# Side-chain swaps in a minibinder against an ankyrin repeat protein

The target is an ankyrin repeat-containing protein from Propionibacteriales, possibly a single domain of it.

Target sequence: MDSEELRRQVDAGNEDAADRLAALAVEQGDVDQLRELVDAGHDSAARRLTALAVERGDVDQLRWLVDAGHEHAADRLAQLAAERDDVEQLRWLVDAGNECAGAYLAHHH

Starting minibinder: SSEEEEIEELKEEIEILIYELVDLNKKGRKRARRILKAIKKRTSPESLERILKHIVRQLEASKKREERREEEEERR

In silico complex, binder last:
């Protein structure tokens, strides 16, 4: 099934098609498609975009996901920031309500 | 303080838009729950403004999906 047919099925509300389209987007590196699926409410796309952003160390994409309400992205961003001892990123996450970032700052700073 | 007032106003605006999102599509309730949880922990206007921008994008995505569906129906 090609991406045009998958998009039509996604628009018709097919969750399996949304996941397949998200998987294709990951394979193609199509971040814009993944963001569109996240904005449409497809949690499988949010999980895939989080994984891709972590693999690439893409802090801006992880921040985008945090502001979209995805707590797992906040936890992954906190882990990345802790590895880098990135205090500004950890404080950004505390302001966003992330407990992992707060715990790290309390024990190490 | 004026910052506390701004925070409350942004939370109220976010809640209004969340109800709009719930009315538009089946995924709205799950997204609303996620956002309502997030705003409880935000302590600055800037972080709430970022959430507000995401809700606006989600509403726009719902509108685009409806527009594409209507175009498909017109081609019948």
């Amino acid at each position: 099934m090609d991406s045009e047919e998958l998009r039509r099925q996604v628009d018709a509300g097919n969750e399996d098609a949304a996941d397949r389209l998200a998987a294709l987007a990951v394979e193609q590196g199509d971040v814009d498609q993944l963001r569109e699926l996240v904005d449409a409410g497809h949690d499988s796309a949010a999980r895939r975009l989080t994984a891709l952003a972590v693999e690439r160390g893409d802090v801006d994409q992880l921040r985008w996901l945090v502001d979209a309400g995805h707590e797992h992205a906040a936890d992954r961003l906190a882990q990345l920031a802790a590895e880098r001892d990135d205090v500004e990123q950890l404080r950004w996450l505390v302001d966003a309500g992330n407990e992992c970032a707060g715990a790290y700052l309390a024990h190490h700073h | 303080s004026s910052e506390e007032e701004e925070i409350e106003e942004l939370k109220e605006e976010i809640e209004i838009l969340i109800y709009e999102l719930v009315d538009l599509n089946k995924k709205g309730r799950k997204r609303a729950r996620r956002i309502l949880k997030a705003i409880k922990k935000r302590t600055s206007p800037e972080s709430l403004e970022r959430i507000l921008k995401h809700i606006v994008r989600q509403l726009e995505a719902s509108k685009k999906r409806e527009e594409r569906r209507e175009e498909e129906e017109e081609r019948r």

Every structure and every effect on binding described here comes from computation, not experiment.

## 1. R31K/H54Y

On this prediction, R31K/H54Y would make binding weaker. Binder K31 keeps the arginine's hydrogen bond to the backbone of target D39 but loses touch with target G41. Binder Y54 still rests against target D67 and A68, but gives up the histidine's contact and backbone hydrogen bond with target W64. Either swap could be responsible.

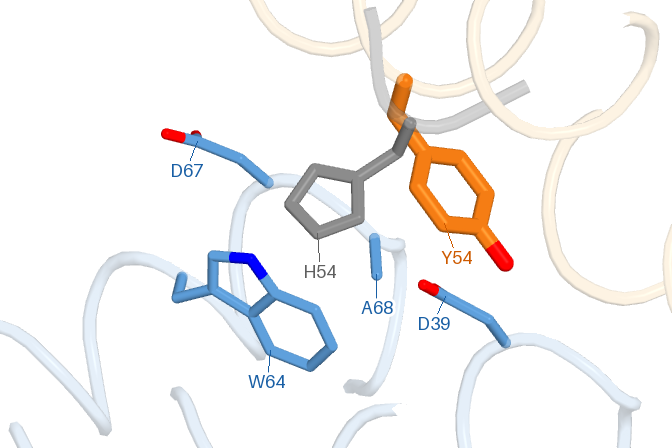
H54Y beside target D39, W64, D67 and A68, with the old side chain gray, the new one orange and target residues blue. Each close-up shows one of several predicted models, with close polar atoms joined by dashes; some don't hold up in repeat predictions, and the text doesn't count them.

## 2. Q58L/E72K

There is reason to expect that Q58L/E72K makes binding neither stronger nor weaker, and the parent stays. In the binder's third helix, L58 lies against target D39 as the glutamine did, suggesting that an amide is unnecessary there. Binder E72 only grazes target R8, and the lysine finds no lasting partner.

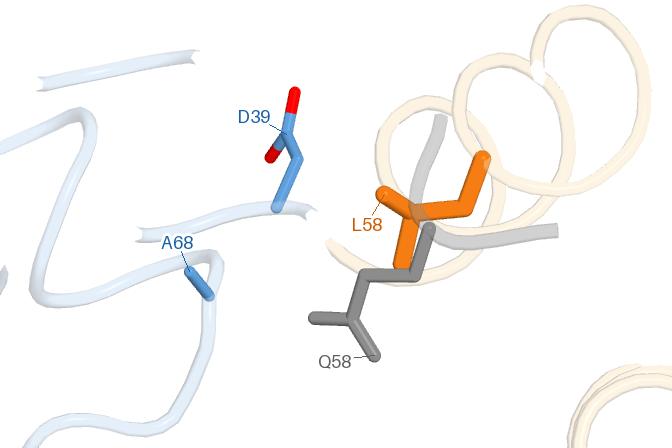
Q58L with target D39 and A68.

## 3. R34I/K41R

Introduced into this binder, R34I/K41R is a large predicted setback for binding. Binder R34, in the second helix, forms a salt bridge with target D43 and lies along the target's G69–H70 loop. Short, uncharged isoleucine cannot make that bridge and only skims the surface. Binder position 41 also loosens, trading contact with target G97 for a glancing one with D95.

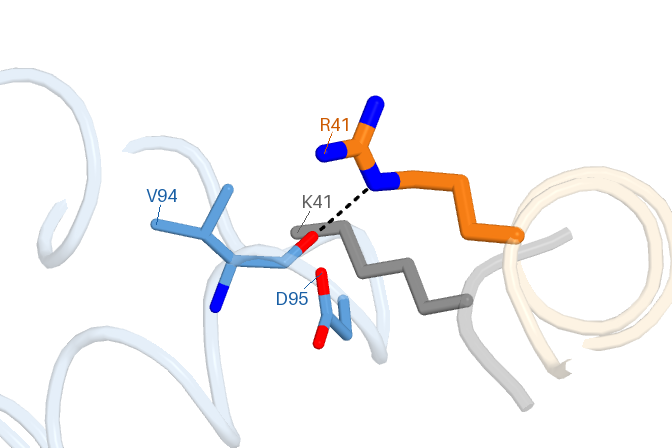
K41R near target V94 and D95, with the old binder laid onto the new pose.

## 4. A38Q/A61I

On this prediction, A38Q/A61I would make binding stronger, and the variant becomes the parent. Binder A38 has no stable partner, whereas glutamine reaches far enough to hydrogen-bond to target E71. Binder I61 extends the alanine's contact with target D39 to E36 and A40. Both swaps plausibly fill unused space, though their contributions cannot be separated.

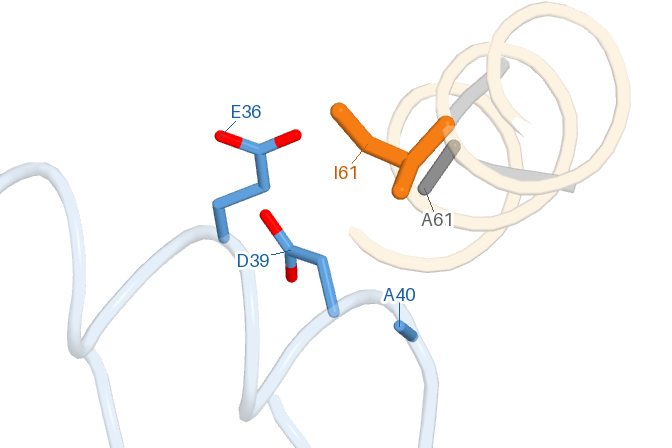
A61I with target E36, D39 and A40.

## 5. E72W

There is reason to expect that E72W leaves binding essentially unchanged, so it is not kept. In this parent, binder E72 bridges to target R7 but also sits near the like-charged D11. Tryptophan spreads over target R7, R8 and D11. The added surface and relieved repulsion may simply offset the lost salt bridge.

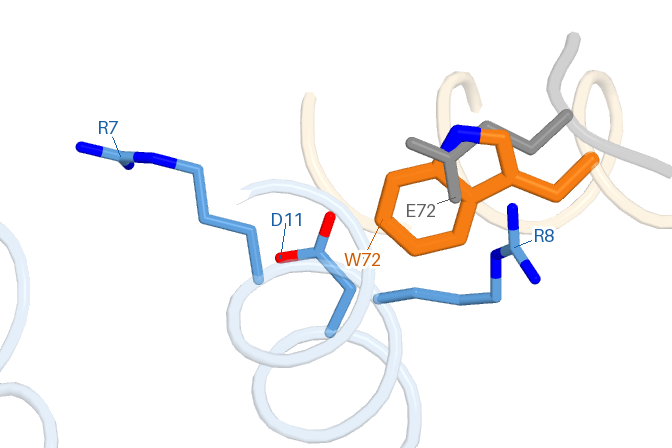
E72W with target R7, R8 and D11.

## 6. R57P/R69K

Introduced into this binder, R57P/R69K is a major setback for predicted binding. Binder R57 and R69 rest against target D39 and D11 respectively, and neither replacement holds a contact. Proline also lacks the backbone NH that a helix needs, so it may disturb the third helix, although this pair does not isolate that effect.

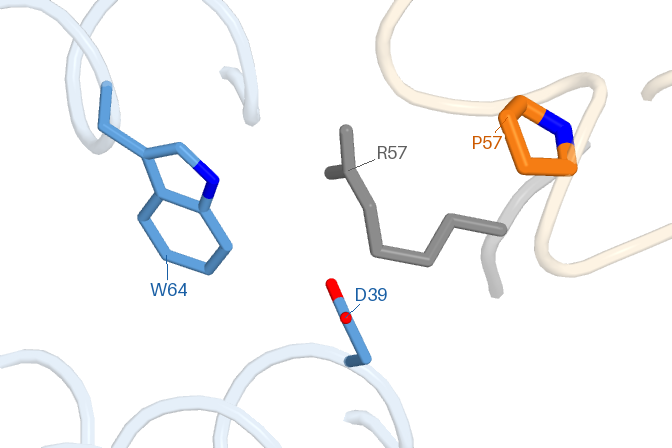
R57P with target D39 and W64.

## 7. R65K/R68F

On this prediction, R65K/R68F would weaken binding. Binder R65 and R68 both form salt bridges with target D11, and R65 also touches target V10 and hydrogen-bonds to H42. Lysine only brushes D11, and phenylalanine does not engage the target. Keeping a positive charge at 65 is apparently not enough to reproduce arginine's network.

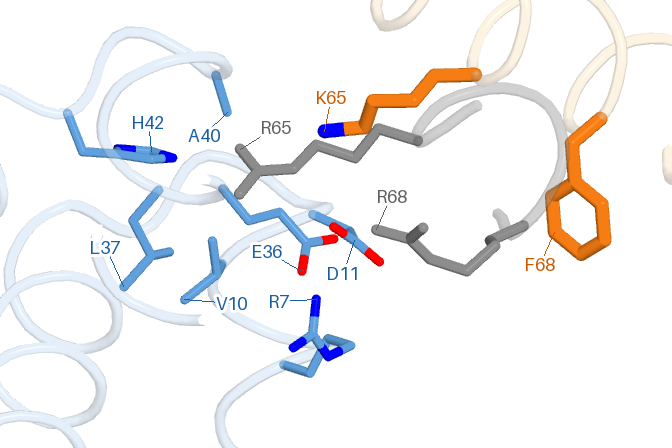
R65K/R68F with target R7, V10, D11, E36, L37, A40 and H42.

## 8. H54L/R65K

There is reason to expect that H54L/R65K makes binding much weaker. Binder L54 stays against target D67 and A68 but loses W64, including the backbone hydrogen bond. Binder K65 touches target D11 without arginine's polar links, and binder I61 slips off target E36 and A40. The cost may come from loosening several points along the third helix together.

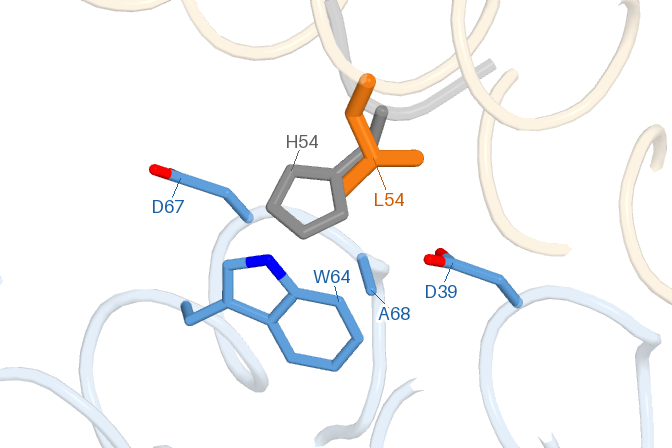
H54L with target D39, W64, D67 and A68.

## 9. R50Y/I61L

Introduced into this binder, R50Y/I61L is a severe predicted setback. In the parent, binder R50 pairs with target D67 and leans on W92, while binder I61 covers target E36, D39 and A40. Tyrosine removes the charge and leucine changes the branching. The variant cannot be placed reliably on the target, so its contacts offer no explanation.

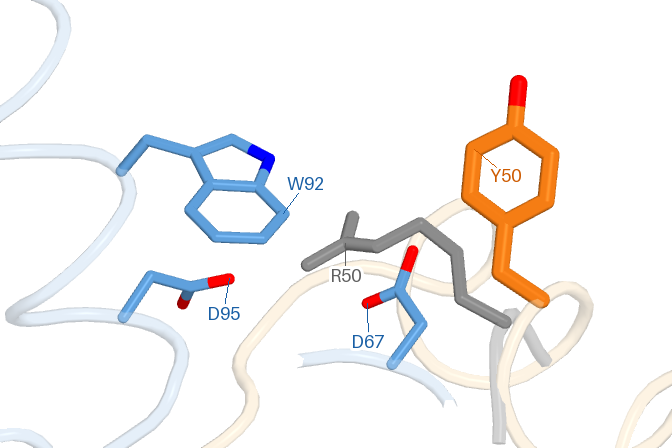
R50Y with target D67, W92 and D95.

## 10. K27L/I35M

On this prediction, K27L/I35M would make binding weaker. Binder L27 cannot make lysine's hydrogen bond to the backbone of target G13. Binder M35 reaches target G69, where isoleucine only grazed A68. However, the binder shifts, and its K30 and R34 lose their salt bridges to target D43, which may outweigh the new contacts.

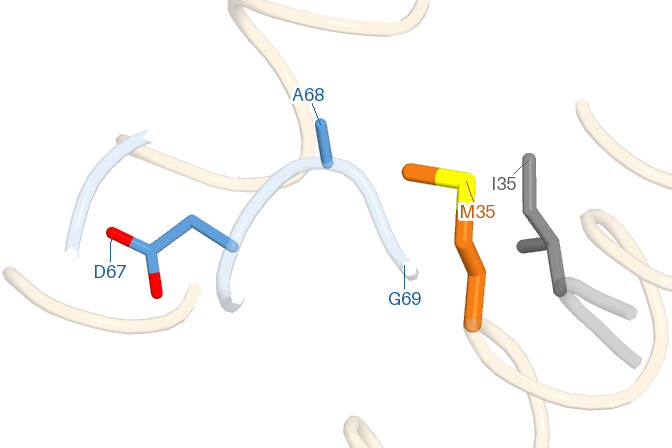
I35M with target D67, A68 and G69.

## 11. R42V

There is reason to expect that R42V makes binding stronger, and it is carried forward. In the binder's loop, R42 bridges to target D67 and hydrogen-bonds to the backbones of target V66 and A96. Valine keeps only nonpolar contact with A96.

The neighbours may explain the gain. Binder Q38 takes over the bond to target V66, binder K41 reaches target E99, and binder T43 bonds backbone to backbone with target D95. A compact side chain seems to let this region settle against the target.

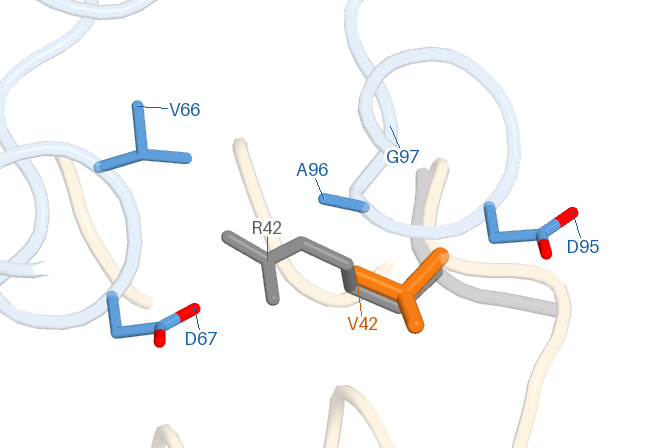
R42V with target V66, D67, D95, A96 and G97.

## 12. R68L/E72A

Introduced into this binder, R68L/E72A is a neutral change for predicted binding, and the parent stands. Binder R68 loses salt bridges to target D11 and E36, and binder E72 loses one to target R7. Both original residues also sit near like charges, target R7 and E4 respectively, so attraction and repulsion may roughly cancel here.

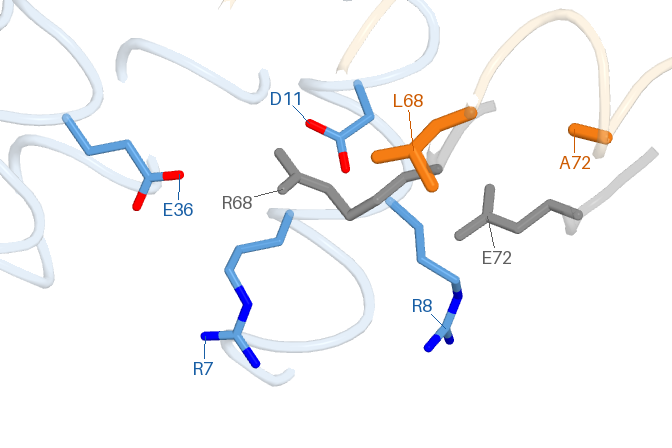
R68L/E72A with target R7, R8, D11 and E36.

## 13. Q38M/K41Q

On this prediction, Q38M/K41Q would make binding far weaker. Binder M38 touches target G69 but cannot donate glutamine's hydrogen bond to the V66 backbone. Binder Q41 stays on target G97 but loses the acidic E99. The end of the second helix seems to need polar or charged partners, though either swap could dominate.

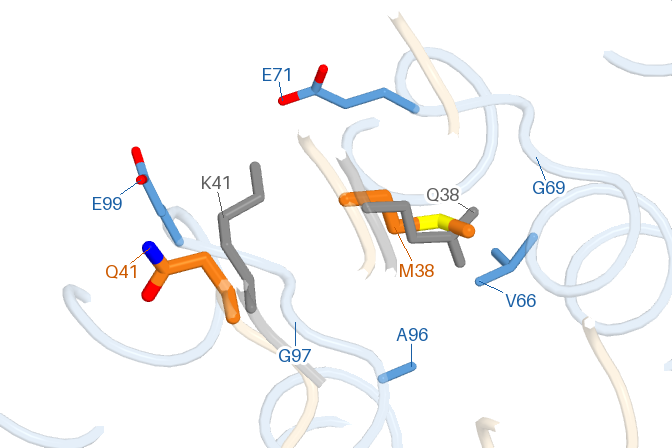
Q38M/K41Q with target V66, G69, E71, A96, G97 and E99.

## 14. H54Y/Q58V

There is reason to expect that H54Y/Q58V strengthens binding, and this variant becomes the parent. Binder Y54 keeps only target A68 among the histidine's partners, and binder V58 stays against target D39. Elsewhere, binder K37 gains a salt bridge to target E71.

These contacts do not clearly explain the gain. H54Y also appeared in variant 1, but with a different companion swap, and in a parent whose histidine had a hydrogen bond to lose. Context may decide its effect.

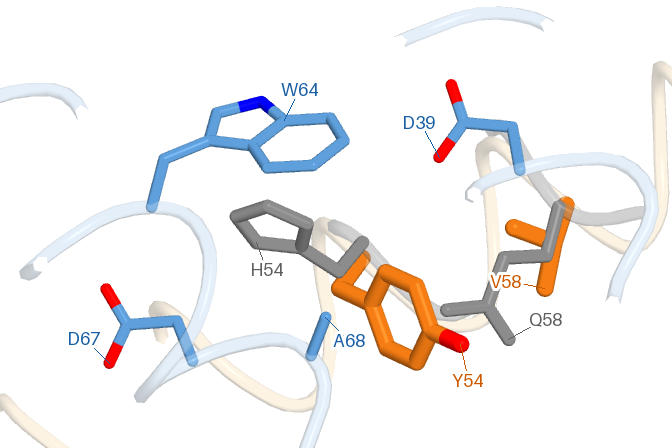
H54Y/Q58V with target D39, W64, D67 and A68.

## 15. G28W/E72R

Introduced into this binder, G28W/E72R is predicted to be neutral and is not retained. Binder W28 makes a hydrogen bond, impossible for glycine's side chain, to the backbone of target D39. Binder R31 loses its bond there and finds other backbone partners, so this looks like an exchange. Binder position 72 stays disengaged with either residue.

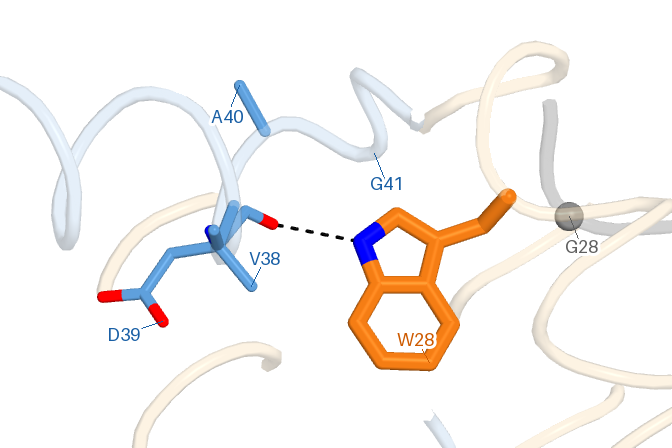
G28W with target V38, D39, A40 and G41.

## 16. R34S/R57W

On this prediction, R34S/R57W would make binding much weaker. In the parent, binder R34 bridges to target D43, and binder R57 bridges to target D39 while touching W64. Neither replacement carries a charge. No dependable arrangement of the complex emerges, so blaming the missing bridges remains an inference, though it fits variants 3 and 6.

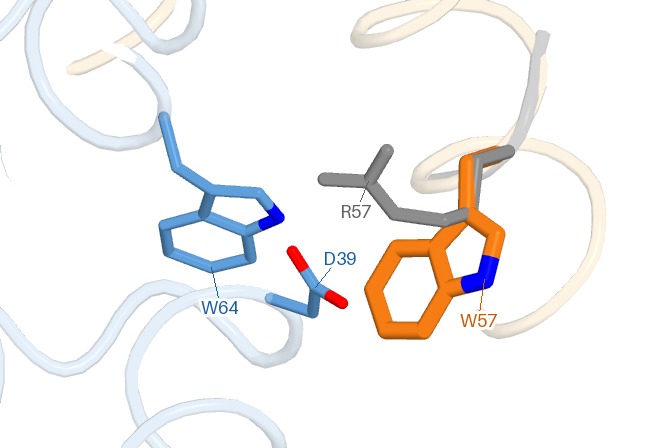
R57W near target D39 and W64, with the variant laid onto the earlier design's pose.

## 17. G28W/S47P

There is reason to expect that G28W/S47P makes little difference to binding, so the parent remains. Binder W28 again takes the target D39 backbone from binder R31, and also touches target G41. Binder P47 adds target D95 to serine's contact with A96. Proline is probably tolerated because it sits near the start of the third helix, where backbone NH groups matter less.

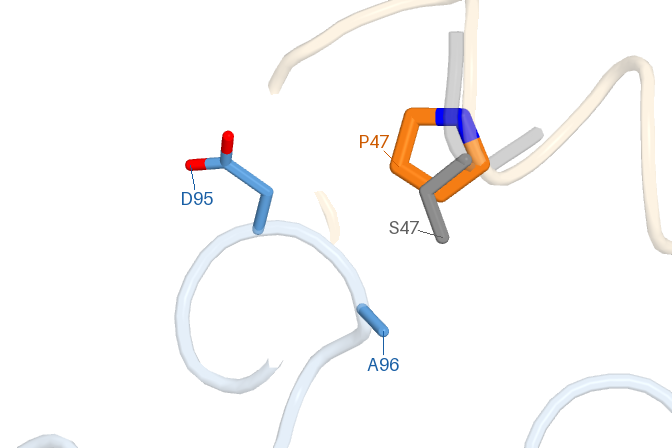
S47P with target D95 and A96.

## 18. R31K

Introduced into this binder, R31K is a predicted setback for binding. The hydrogen bond from binder position 31 moves from the backbone of target D39 to that of V38. The charge is unchanged, so arginine's reach and broad guanidinium group probably suit this site better. This may also account for some of the loss in variant 1.

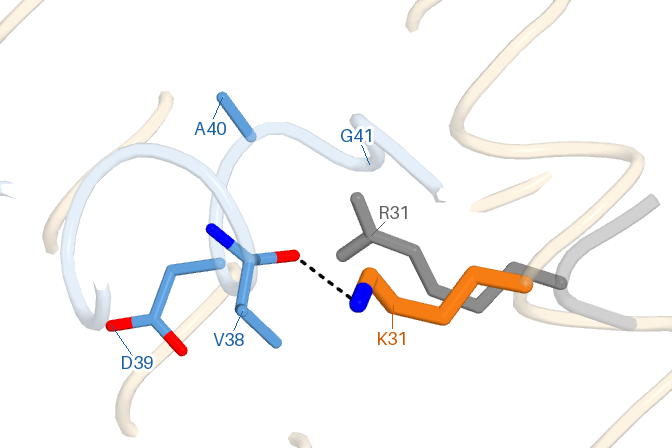
R31K with target V38, D39, A40 and G41.

## The resulting design

Variant 14 is the best overall, carrying A38Q/R42V/H54Y/Q58V/A61I. It is predicted to bind far better than the starting design, with a confidently modelled interface.

Final sequence: SSEEEEIEELKEEIEILIYELVDLNKKGRKRARRILKQIKKVTSPESLERILKYIVRVLEISKKREERREEEEERR

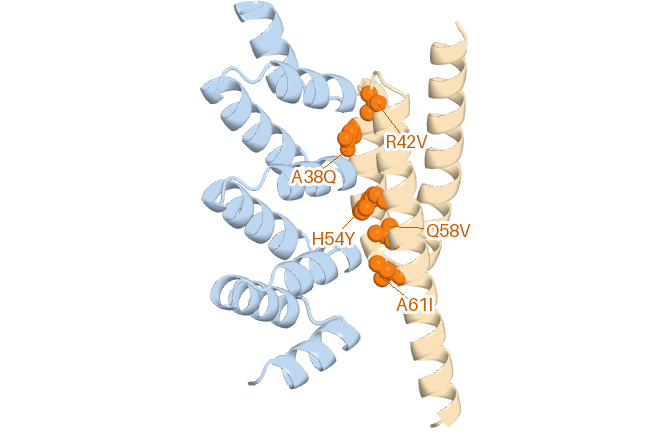
The final complex, with the target pale blue, the binder pale orange and side chains that differ from the start as orange spheres.

## What this target wants

The predictions favor long, positively charged side chains facing the target's acidic surface. Binder K27 pairs with target E15, K30 and R34 with D43, K37 with E71, K41 with E99, R50 with D67, and R57 with D39. The target's backbone calls for hydrogen-bond donors: binder R31 at target D39, and binder Q38 at target V66 and A96.

Between these polar contacts, the predictions favor compact nonpolar residues: binder V42 against target A96, and binder V58 and I61 against target D39. Binder Y54 covers target A68, though its benefit may depend on context. Binder positions 28, 47 and 72 tolerate change without a predicted gain.

The predictions argue against removing the charge at binder positions 34, 41, 50 or 57, losing the donor at 38, or placing proline mid-helix. They also caution against treating lysine and arginine as interchangeable at 31, 41 or 65. Of these warnings, only R31K rests on a swap tested alone.